The target is the dinitrogenase iron-molybdenum cofactor biosynthesis domain-containing protein from a Thermoproteota archaeon.

Target sequence: MVRLVIPISRPRGFFSEIASKPGEIRQLAVVELGDTGALEEIGFLDTSNIHPEFLSEVFLELEPDAVLANPLDENAVALMLENGVVALAGDCKTLKDVIRAYLSGSLVPIVPWSDYDLERPLN

Starting minibinder sequence: SKKEKLKKLRERLDELIEKAEELIKETEHPFKRNLFKKMLNKIIEKYKNVKDDDEEGLKELVLEAKYLVQVAKRYNEIAEKKKKKAKKKQ

Modelled complex:
């Protein structure tokens, strides 16, 4: 199964609203998708009492394959990359829209590099 | 020259795509492998449609491919460490 972790600003189950800024994050949705894209499980973790600077560690502890990184800053995105976690973004309002966008391949990676990084070797 | 720069970008992109294919073959987790494969297929499809003189489009593709290689490499390294750690506990 693929595990997606998605930051939520307003909990409403499947129609929960997506956070657009770190301070808006109130929950993390943990979505398990099967081989065919079947929704196997949705769980929610309340993070409203966690200071935004510690949320990156909570994301990583959930062992995601990919995260929706719309509300994440550059340092958090870089941390996802260093831990082999794909950081995705998209113009999605609700959790339903994120899952649909993931399955259709319309979410895009947040690439943390600029033109100056084009010729840098990987390592 | 612009022509030489475009040639170098295409050569770099070809190298990164080849490296991504190698890393994806090494990715043992079937769902993570499928995620990386979908990302690579999108890069290849964009590459087929990029105009020969679109320097900015080629730069974006190089960065996307570089990102895919790096994230897959980090995942494979971490997965390998977890395998070794699990064996020691047995």

Nothing here was measured: every structure and every effect on binding is a model's prediction.

## Variant 1: position 74

The first substitution is arginine 74 to phenylalanine, in the binder's third helix, where Arg74 forms a salt bridge with the target's Glu82. Predicted affinity is far lower than for the starting design, which serves as the reference. The binder adopts a different pose, with Phe74 against the target's Leu81, Val111 and Pro112. Losing the charge pair probably helps unseat it.

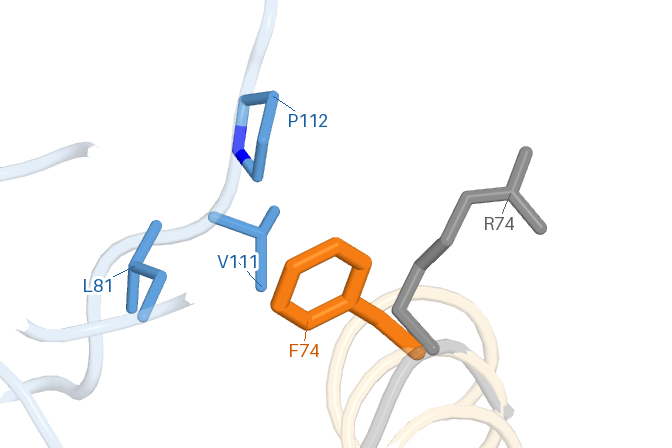
Arginine 74 to phenylalanine near target Leu81, Val111 and Pro112, with the old binder laid onto the new pose (old side chain gray, new orange, target residues blue). Here and below, any dashes link polar atoms that lie close in one sampled model; some don't hold up in repeat predictions, and the text doesn't count them.

## Variant 2: position 63

Leu63, also in the third helix, lies against the target's Trp113, Ser114, Asp117 and Leu118. Changing leucine 63 to arginine is predicted to be severely damaging. Arg63 touches Val111 instead, and the binder's Val62, Lys66 and Tyr67 lose contacts too. A long, charged side chain seems ill suited to the space by Trp113 and Leu118.

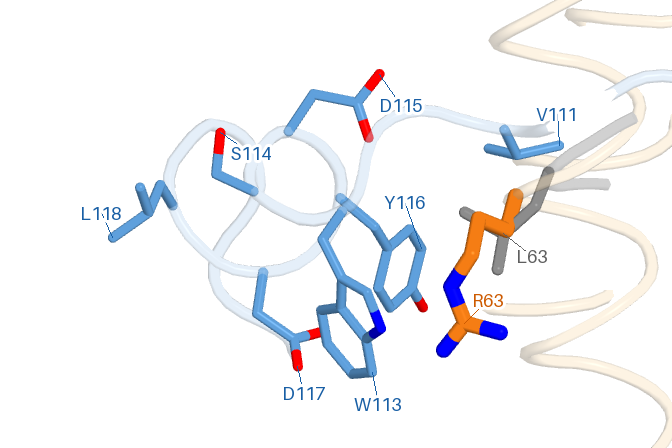
Leucine 63 to arginine, with target Val111 and Trp113 through Leu118.

## Variant 3: position 32

In the binder's second helix, Lys32 hydrogen-bonds to the backbone of the target's Asp65 and Gly84. With lysine 32 to phenylalanine, the variant scores far below the reference. The model cannot place it reliably, plausibly because a phenyl ring has no way to donate those hydrogen bonds.

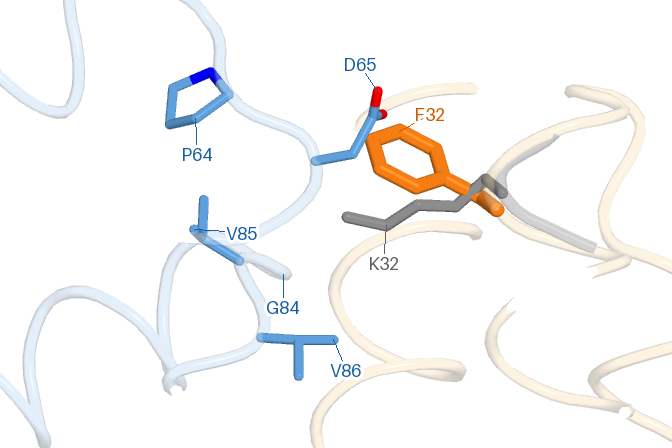
Lysine 32 to phenylalanine, overlaid on the reference pose near target Asp65 and Gly84.

## Variant 4: position 67

Tyrosine 67 to leucine replaces a third-helix ring that contacts the target's Leu81, Pro109, Val111, Pro112 and Trp113 and hydrogen-bonds to the backbone of Ala87. Predicted binding is reduced. The pose changes, leaving Leu67 against target Tyr116. Leucine is hydrophobic too, but likely lacks the reach and the hydroxyl this site uses.

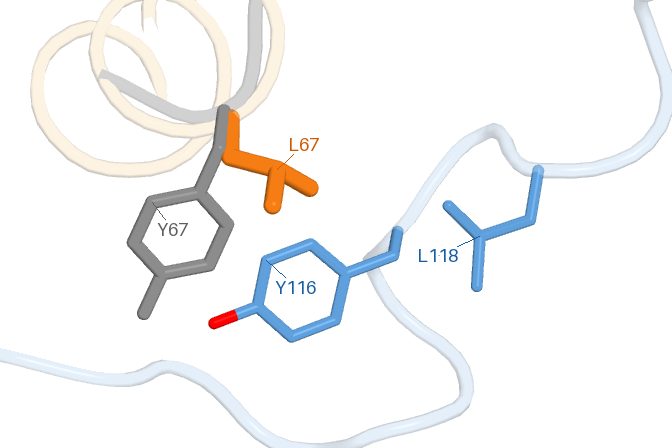
Tyrosine 67 to leucine near target Tyr116 and Leu118, with the old binder laid onto the new pose.

## Variant 5: position 64

The binder's Glu64 only grazes the target's Val111. Substituting glutamate 64 to leucine gives much lower predicted affinity, and no dependable binding mode emerges. So slight an original contact does not explain the result.

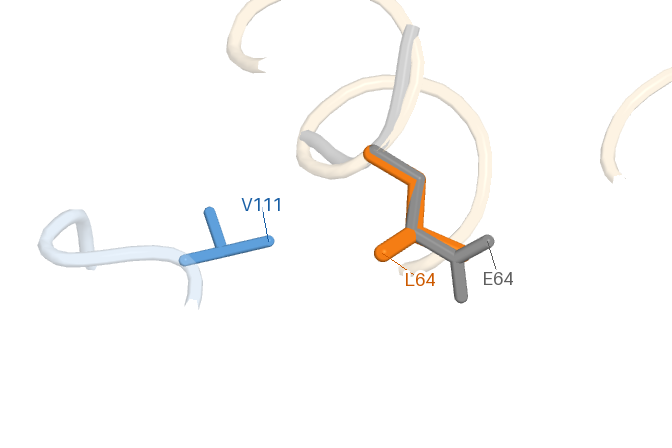
Glutamate 64 to leucine, overlaid on the reference pose beside target Val111.

## Variant 6: position 59

Lysine 59 to glutamate reverses a charge in the third helix, where Lys59 pairs with the target's Asp115 and rests against Leu118. The substitution is predicted to be highly damaging. The binder's placement becomes uncertain, probably because an attraction to Asp115 turns into a repulsion.

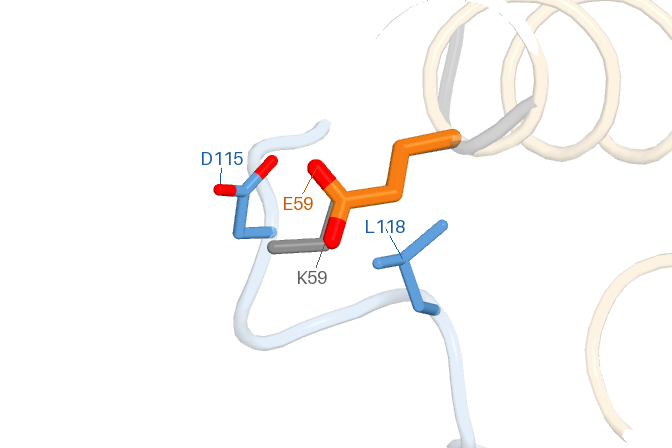
Lysine 59 to glutamate, overlaid on the reference pose by target Asp115 and Leu118.

## Variant 7: position 74

Arginine 74 to leucine puts an aliphatic side chain in place of the binder's partner for target Glu82. This variant scores well below the reference, a large drop, and has no reliable pose. As with phenylalanine, the missing positive charge is the likely cause.

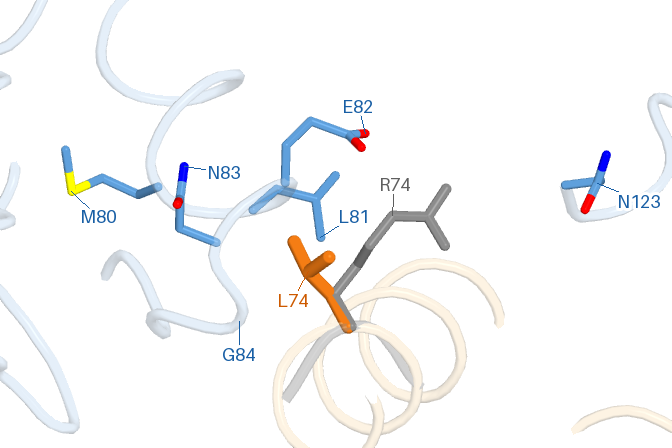
Arginine 74 to leucine, overlaid on the reference pose near target Leu81, Glu82 and Asn83.

## Variant 8: position 59

With lysine 59 to asparagine, a short neutral amide replaces the binder's salt bridge to target Asp115. Predicted binding is greatly reduced, and the model again fails to settle on an arrangement. Repulsion therefore seems only part of glutamate's problem: this position appears to need lysine's charge, its length, or both.

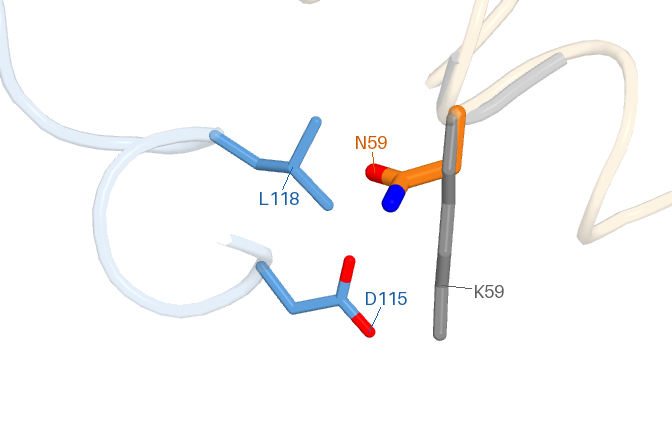
Lysine 59 to asparagine, overlaid on the reference pose by target Asp115 and Leu118.

## Variant 9: position 74

Arginine 74 to lysine changes the basic group facing the target's Glu82. The substitution is predicted to be tolerated, with no clear gain, so the reference keeps arginine. Lys74 preserves both the packing and the salt bridge, suggesting that the charge matters more than which group carries it.

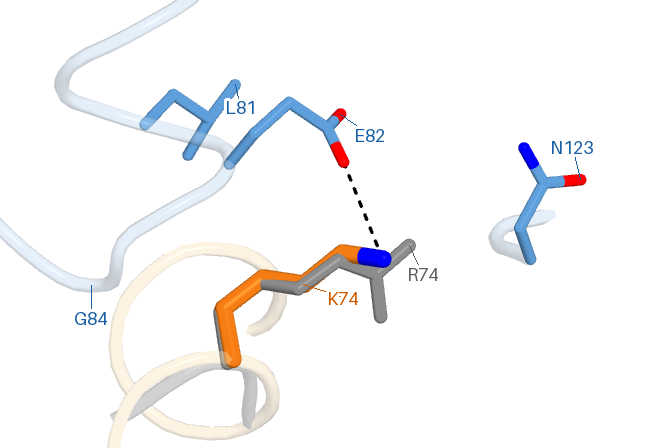
Arginine 74 to lysine, with target Leu81, Glu82, Gly84 and Asn123.

## Variant 10: position 12

Arg12, in the binder's first helix, brushes the target's Leu118, Arg120 and Pro121. For arginine 12 to phenylalanine, predicted affinity is lower. Phe12 sits against Arg120, but the binder's Lys59 loses its salt bridge with Asp115, and Leu63 parts from Trp113 and Asp117. The new contact seems to come at the expense of more useful ones.

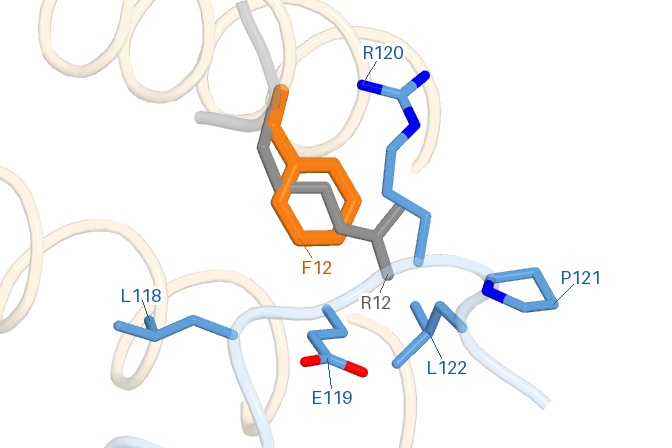
Arginine 12 to phenylalanine, with target Leu118 through Leu122.

## Variant 11: position 56

Glutamate 56 to histidine removes a third-helix negative charge that lies close to the target's Asp115, itself negative. Predicted binding is essentially unchanged, and the substitution is not kept. His56 makes no lasting contact with the target. The apparent repulsion may cost little, perhaps because water screens it.

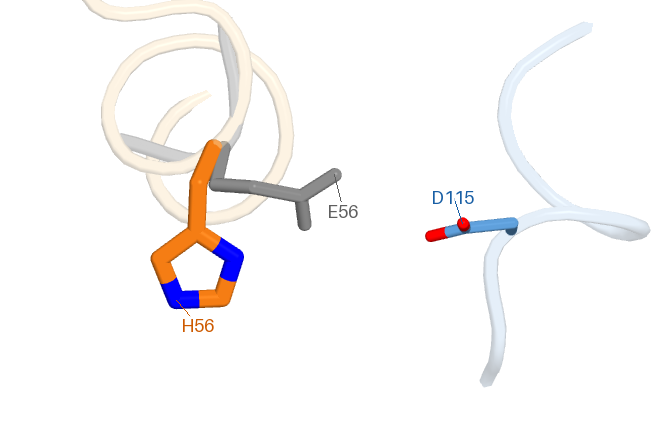
Glutamate 56 to histidine, beside target Asp115.

## Variant 12: position 66

Lys66 reaches from the third helix across the target's Trp113 and Leu122 and hydrogen-bonds to the backbone of Asp117 and Arg120. Lysine 66 to valine scores far below the reference. Val66 meets Tyr116 instead. Although the binder's Leu16 gains contact with Leu122, its Lys59 loses Asp115 and its Lys42 loses a hydrogen bond to Leu107. Valine is probably too short for the site, and its branching suits helices poorly.

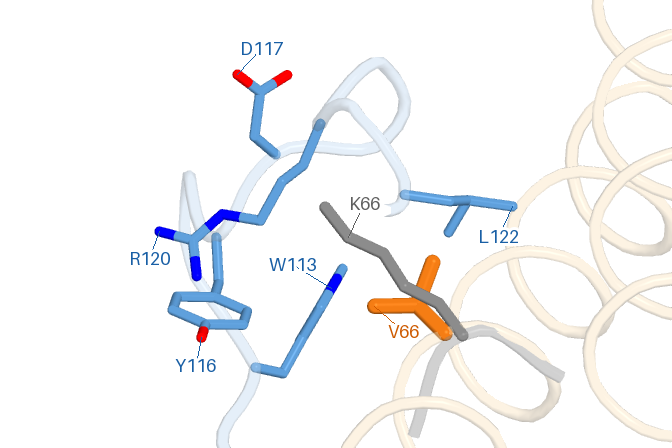
Lysine 66 to valine, with target Trp113, Tyr116, Asp117, Arg120 and Leu122.

## Variant 13: position 63

Leucine 63 to isoleucine moves a branch point in the binder side chain that contacts target Trp113, Ser114, Asp117 and Leu118. Predicted affinity falls sharply. Like arginine, Ile63 ends up against Val111, while binder Lys59 loses Asp115 and Gln70 loses Leu81. The site appears to select for leucine's shape as well as its hydrophobicity.

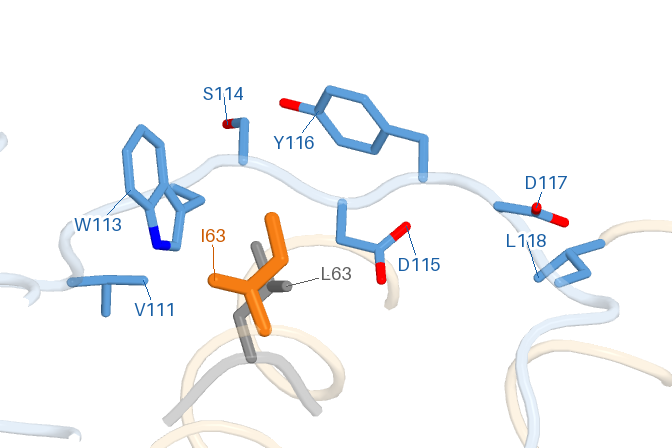
Leucine 63 to isoleucine, with target Val111 and Trp113 through Leu118.

## Variant 14: position 32

Lysine 32 to methionine keeps a long, flexible binder side chain but removes the amine bonded to the backbone of target Asp65 and Gly84. The change is predicted to be very damaging, and the complex cannot be modelled with confidence. Taken with phenylalanine, this points to the amine as the essential feature.

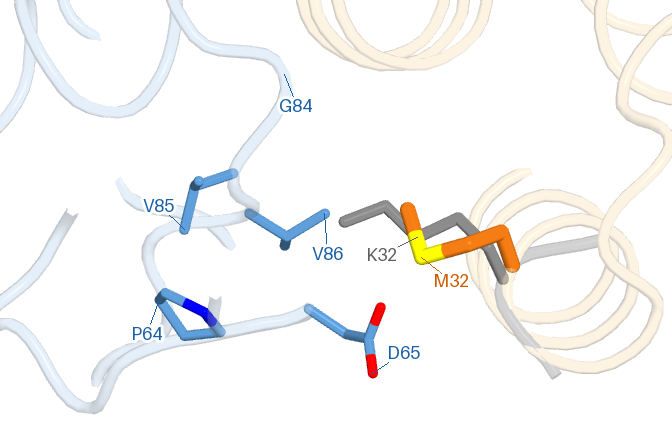
Lysine 32 to methionine, overlaid on the reference pose near target Asp65 and Gly84.

## Variant 15: position 29

His29 lies in the loop before the binder's second helix, in faint contact with the target's Met1. Histidine 29 to arginine is predicted to be advantageous, and this variant becomes the reference. Arg29 hydrogen-bonds to the backbone of Met1 and forms a salt bridge with Asp65. Its reach and charge likely turn an underused position into an anchor, outweighing a lost contact between binder Leu63 and target Asp117.

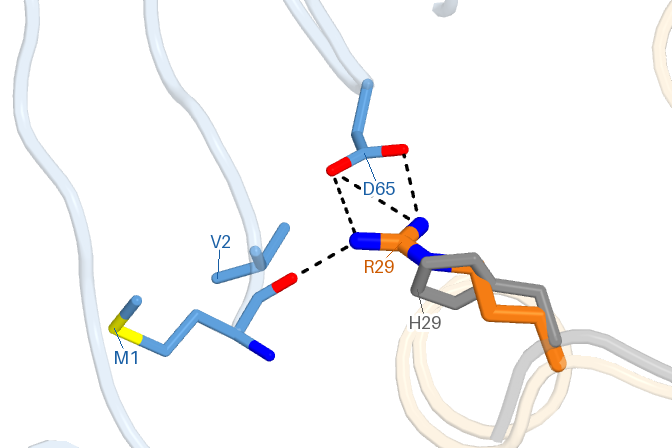
Histidine 29 to arginine, with target Met1, Val2 and Asp65.

## Variant 16: position 74

Arginine 74 to lysine is now tested alongside Arg29, with the binder's Arg74 still paired to target Glu82. The variant scores about level with the reference, so arginine stays. Lys74 again holds the salt bridge, supporting the idea that either basic residue serves.

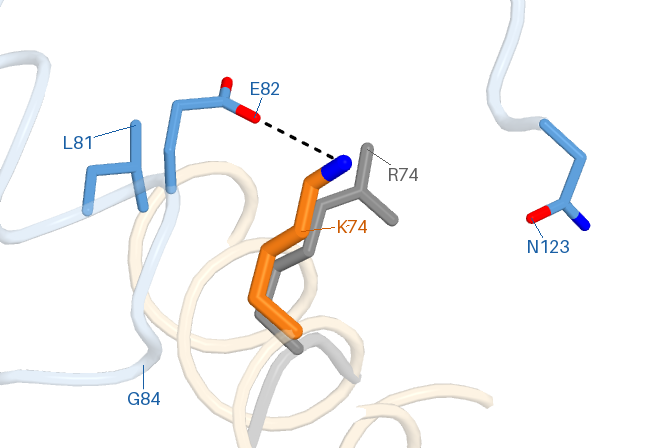
Arginine 74 to lysine in the Arg29 design, with target Leu81, Glu82, Gly84 and Asn123.

## Variant 17: position 66

Lysine 66 to methionine alters the binder residue that spans target Trp113 and Leu122 and bonds to the backbone of Asp117 and Arg120. Predicted binding is improved, and the new reference carries both Arg29 and Met66. Methionine gives up the hydrogen bonds but nestles among Trp113, Leu118, Arg120 and Leu122. The binder's Arg12 gains a hydrogen bond to the Leu118 backbone, while Tyr67 loses touch with Trp113. Given valine's result, this largely hydrophobic site seems to favor a long, unbranched chain.

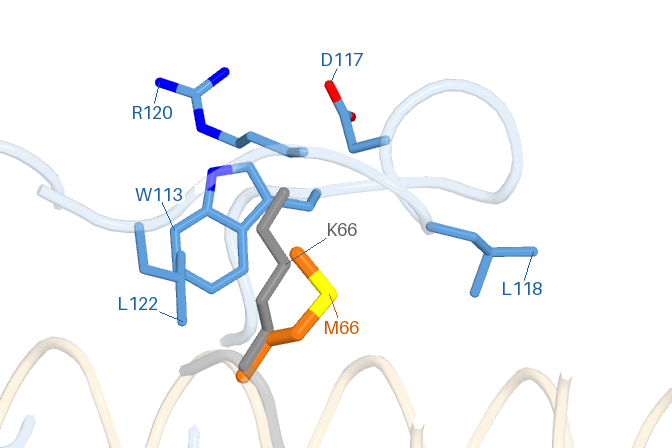
Lysine 66 to methionine, with target Trp113, Asp117, Leu118, Arg120 and Leu122.

## Variant 18: position 19

Lys19, in the binder's first helix, has no persistent contact with the target. Lysine 19 to methionine leaves predicted affinity about the same and is not carried forward. Met19 does not engage the target either, so its hydrophobicity presumably has nothing to act on.

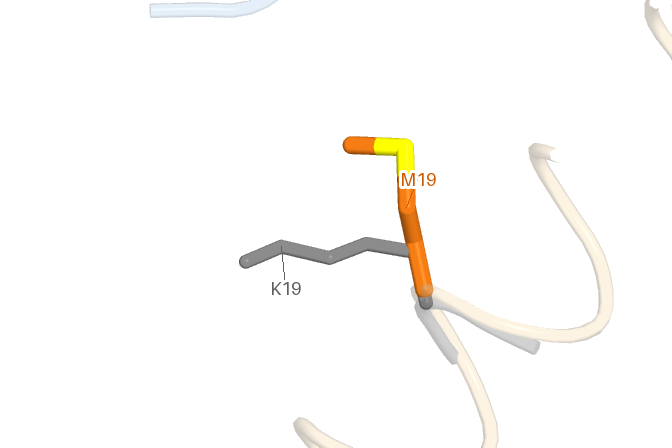
Lysine 19 to methionine, with no target residue near enough to draw.

## Variant 19: position 32

Lysine 32 to methionine returns, now with Arg29 and Met66 present, again replacing the binder's hydrogen-bond donor to target Asp65 and Gly84. Predicted affinity is far lower than for the reference. Met32 touches Asp65 without those bonds, and the second helix rearranges its contacts: Phe31 trades the target's Met1 and Gly34 for Tyr102, Leu35 loses Tyr102, and Phe36 meets Val86. Lys32 probably helps hold this helix in position.

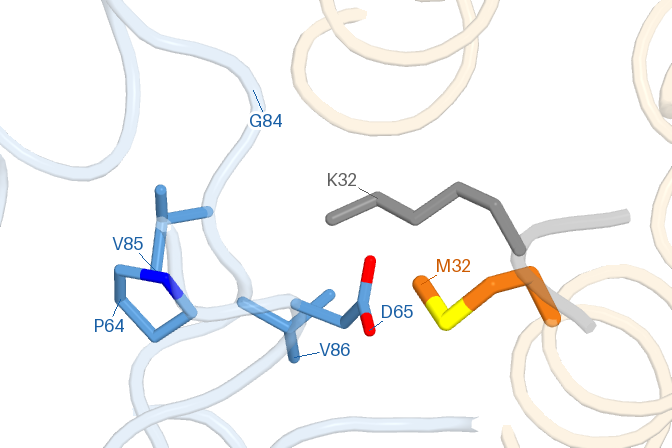
Lysine 32 to methionine in the Arg29 and Met66 design, near target Asp65, Gly84 and Val86.

## The resulting design

The best design is variant 17, combining histidine 29 to arginine with lysine 66 to methionine. Its predicted affinity is far higher than the starting design's, and its interface is modelled with confidence.

Final sequence: SKKEKLKKLRERLDELIEKAEELIKETERPFKRNLFKKMLNKIIEKYKNVKDDDEEGLKELVLEAMYLVQVAKRYNEIAEKKKKKAKKKQ

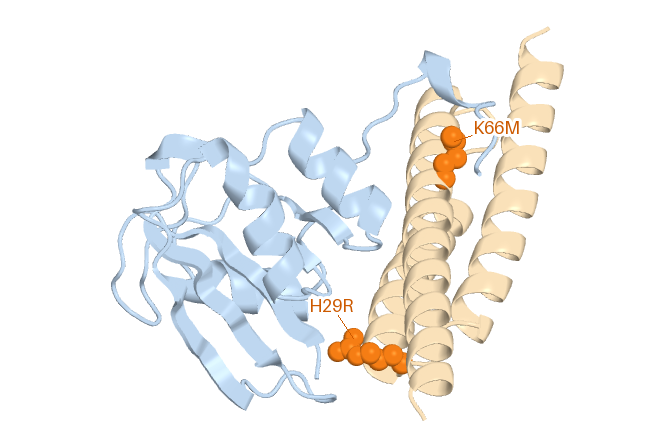
The whole final complex, with the target pale blue, the binder pale orange, and Arg29 and Met66 as orange spheres.

## What this target wants

The predictions favor positive side chains facing the target's acidic residues: binder Arg29 at Asp65, Lys59 at Asp115, and arginine or lysine at position 74 for Glu82. They also favor Lys32 as a donor to the backbone of target Asp65 and Gly84.

The target's hydrophobic surface is predicted to reward specific shapes: binder Leu63 at Trp113 and Leu118, a long, flexible Met66 reaching Leu122, and Tyr67 among Leu81, Pro109, Val111 and Pro112, bonded to the Ala87 backbone. The binder's Phe31, Leu35, Met39 and Val71 add packing from the target's N-terminus across Val86, although none was varied.

The predictions argue against removing the positive charge at binder positions 32, 59 or 74, placing β-branched residues at 63 or 66, putting arginine at 63, or shrinking Tyr67. Hydrophobic replacements at the margins bring no expected benefit: methionine at 19 is neutral, while phenylalanine at 12 and leucine at 64 are damaging in the model.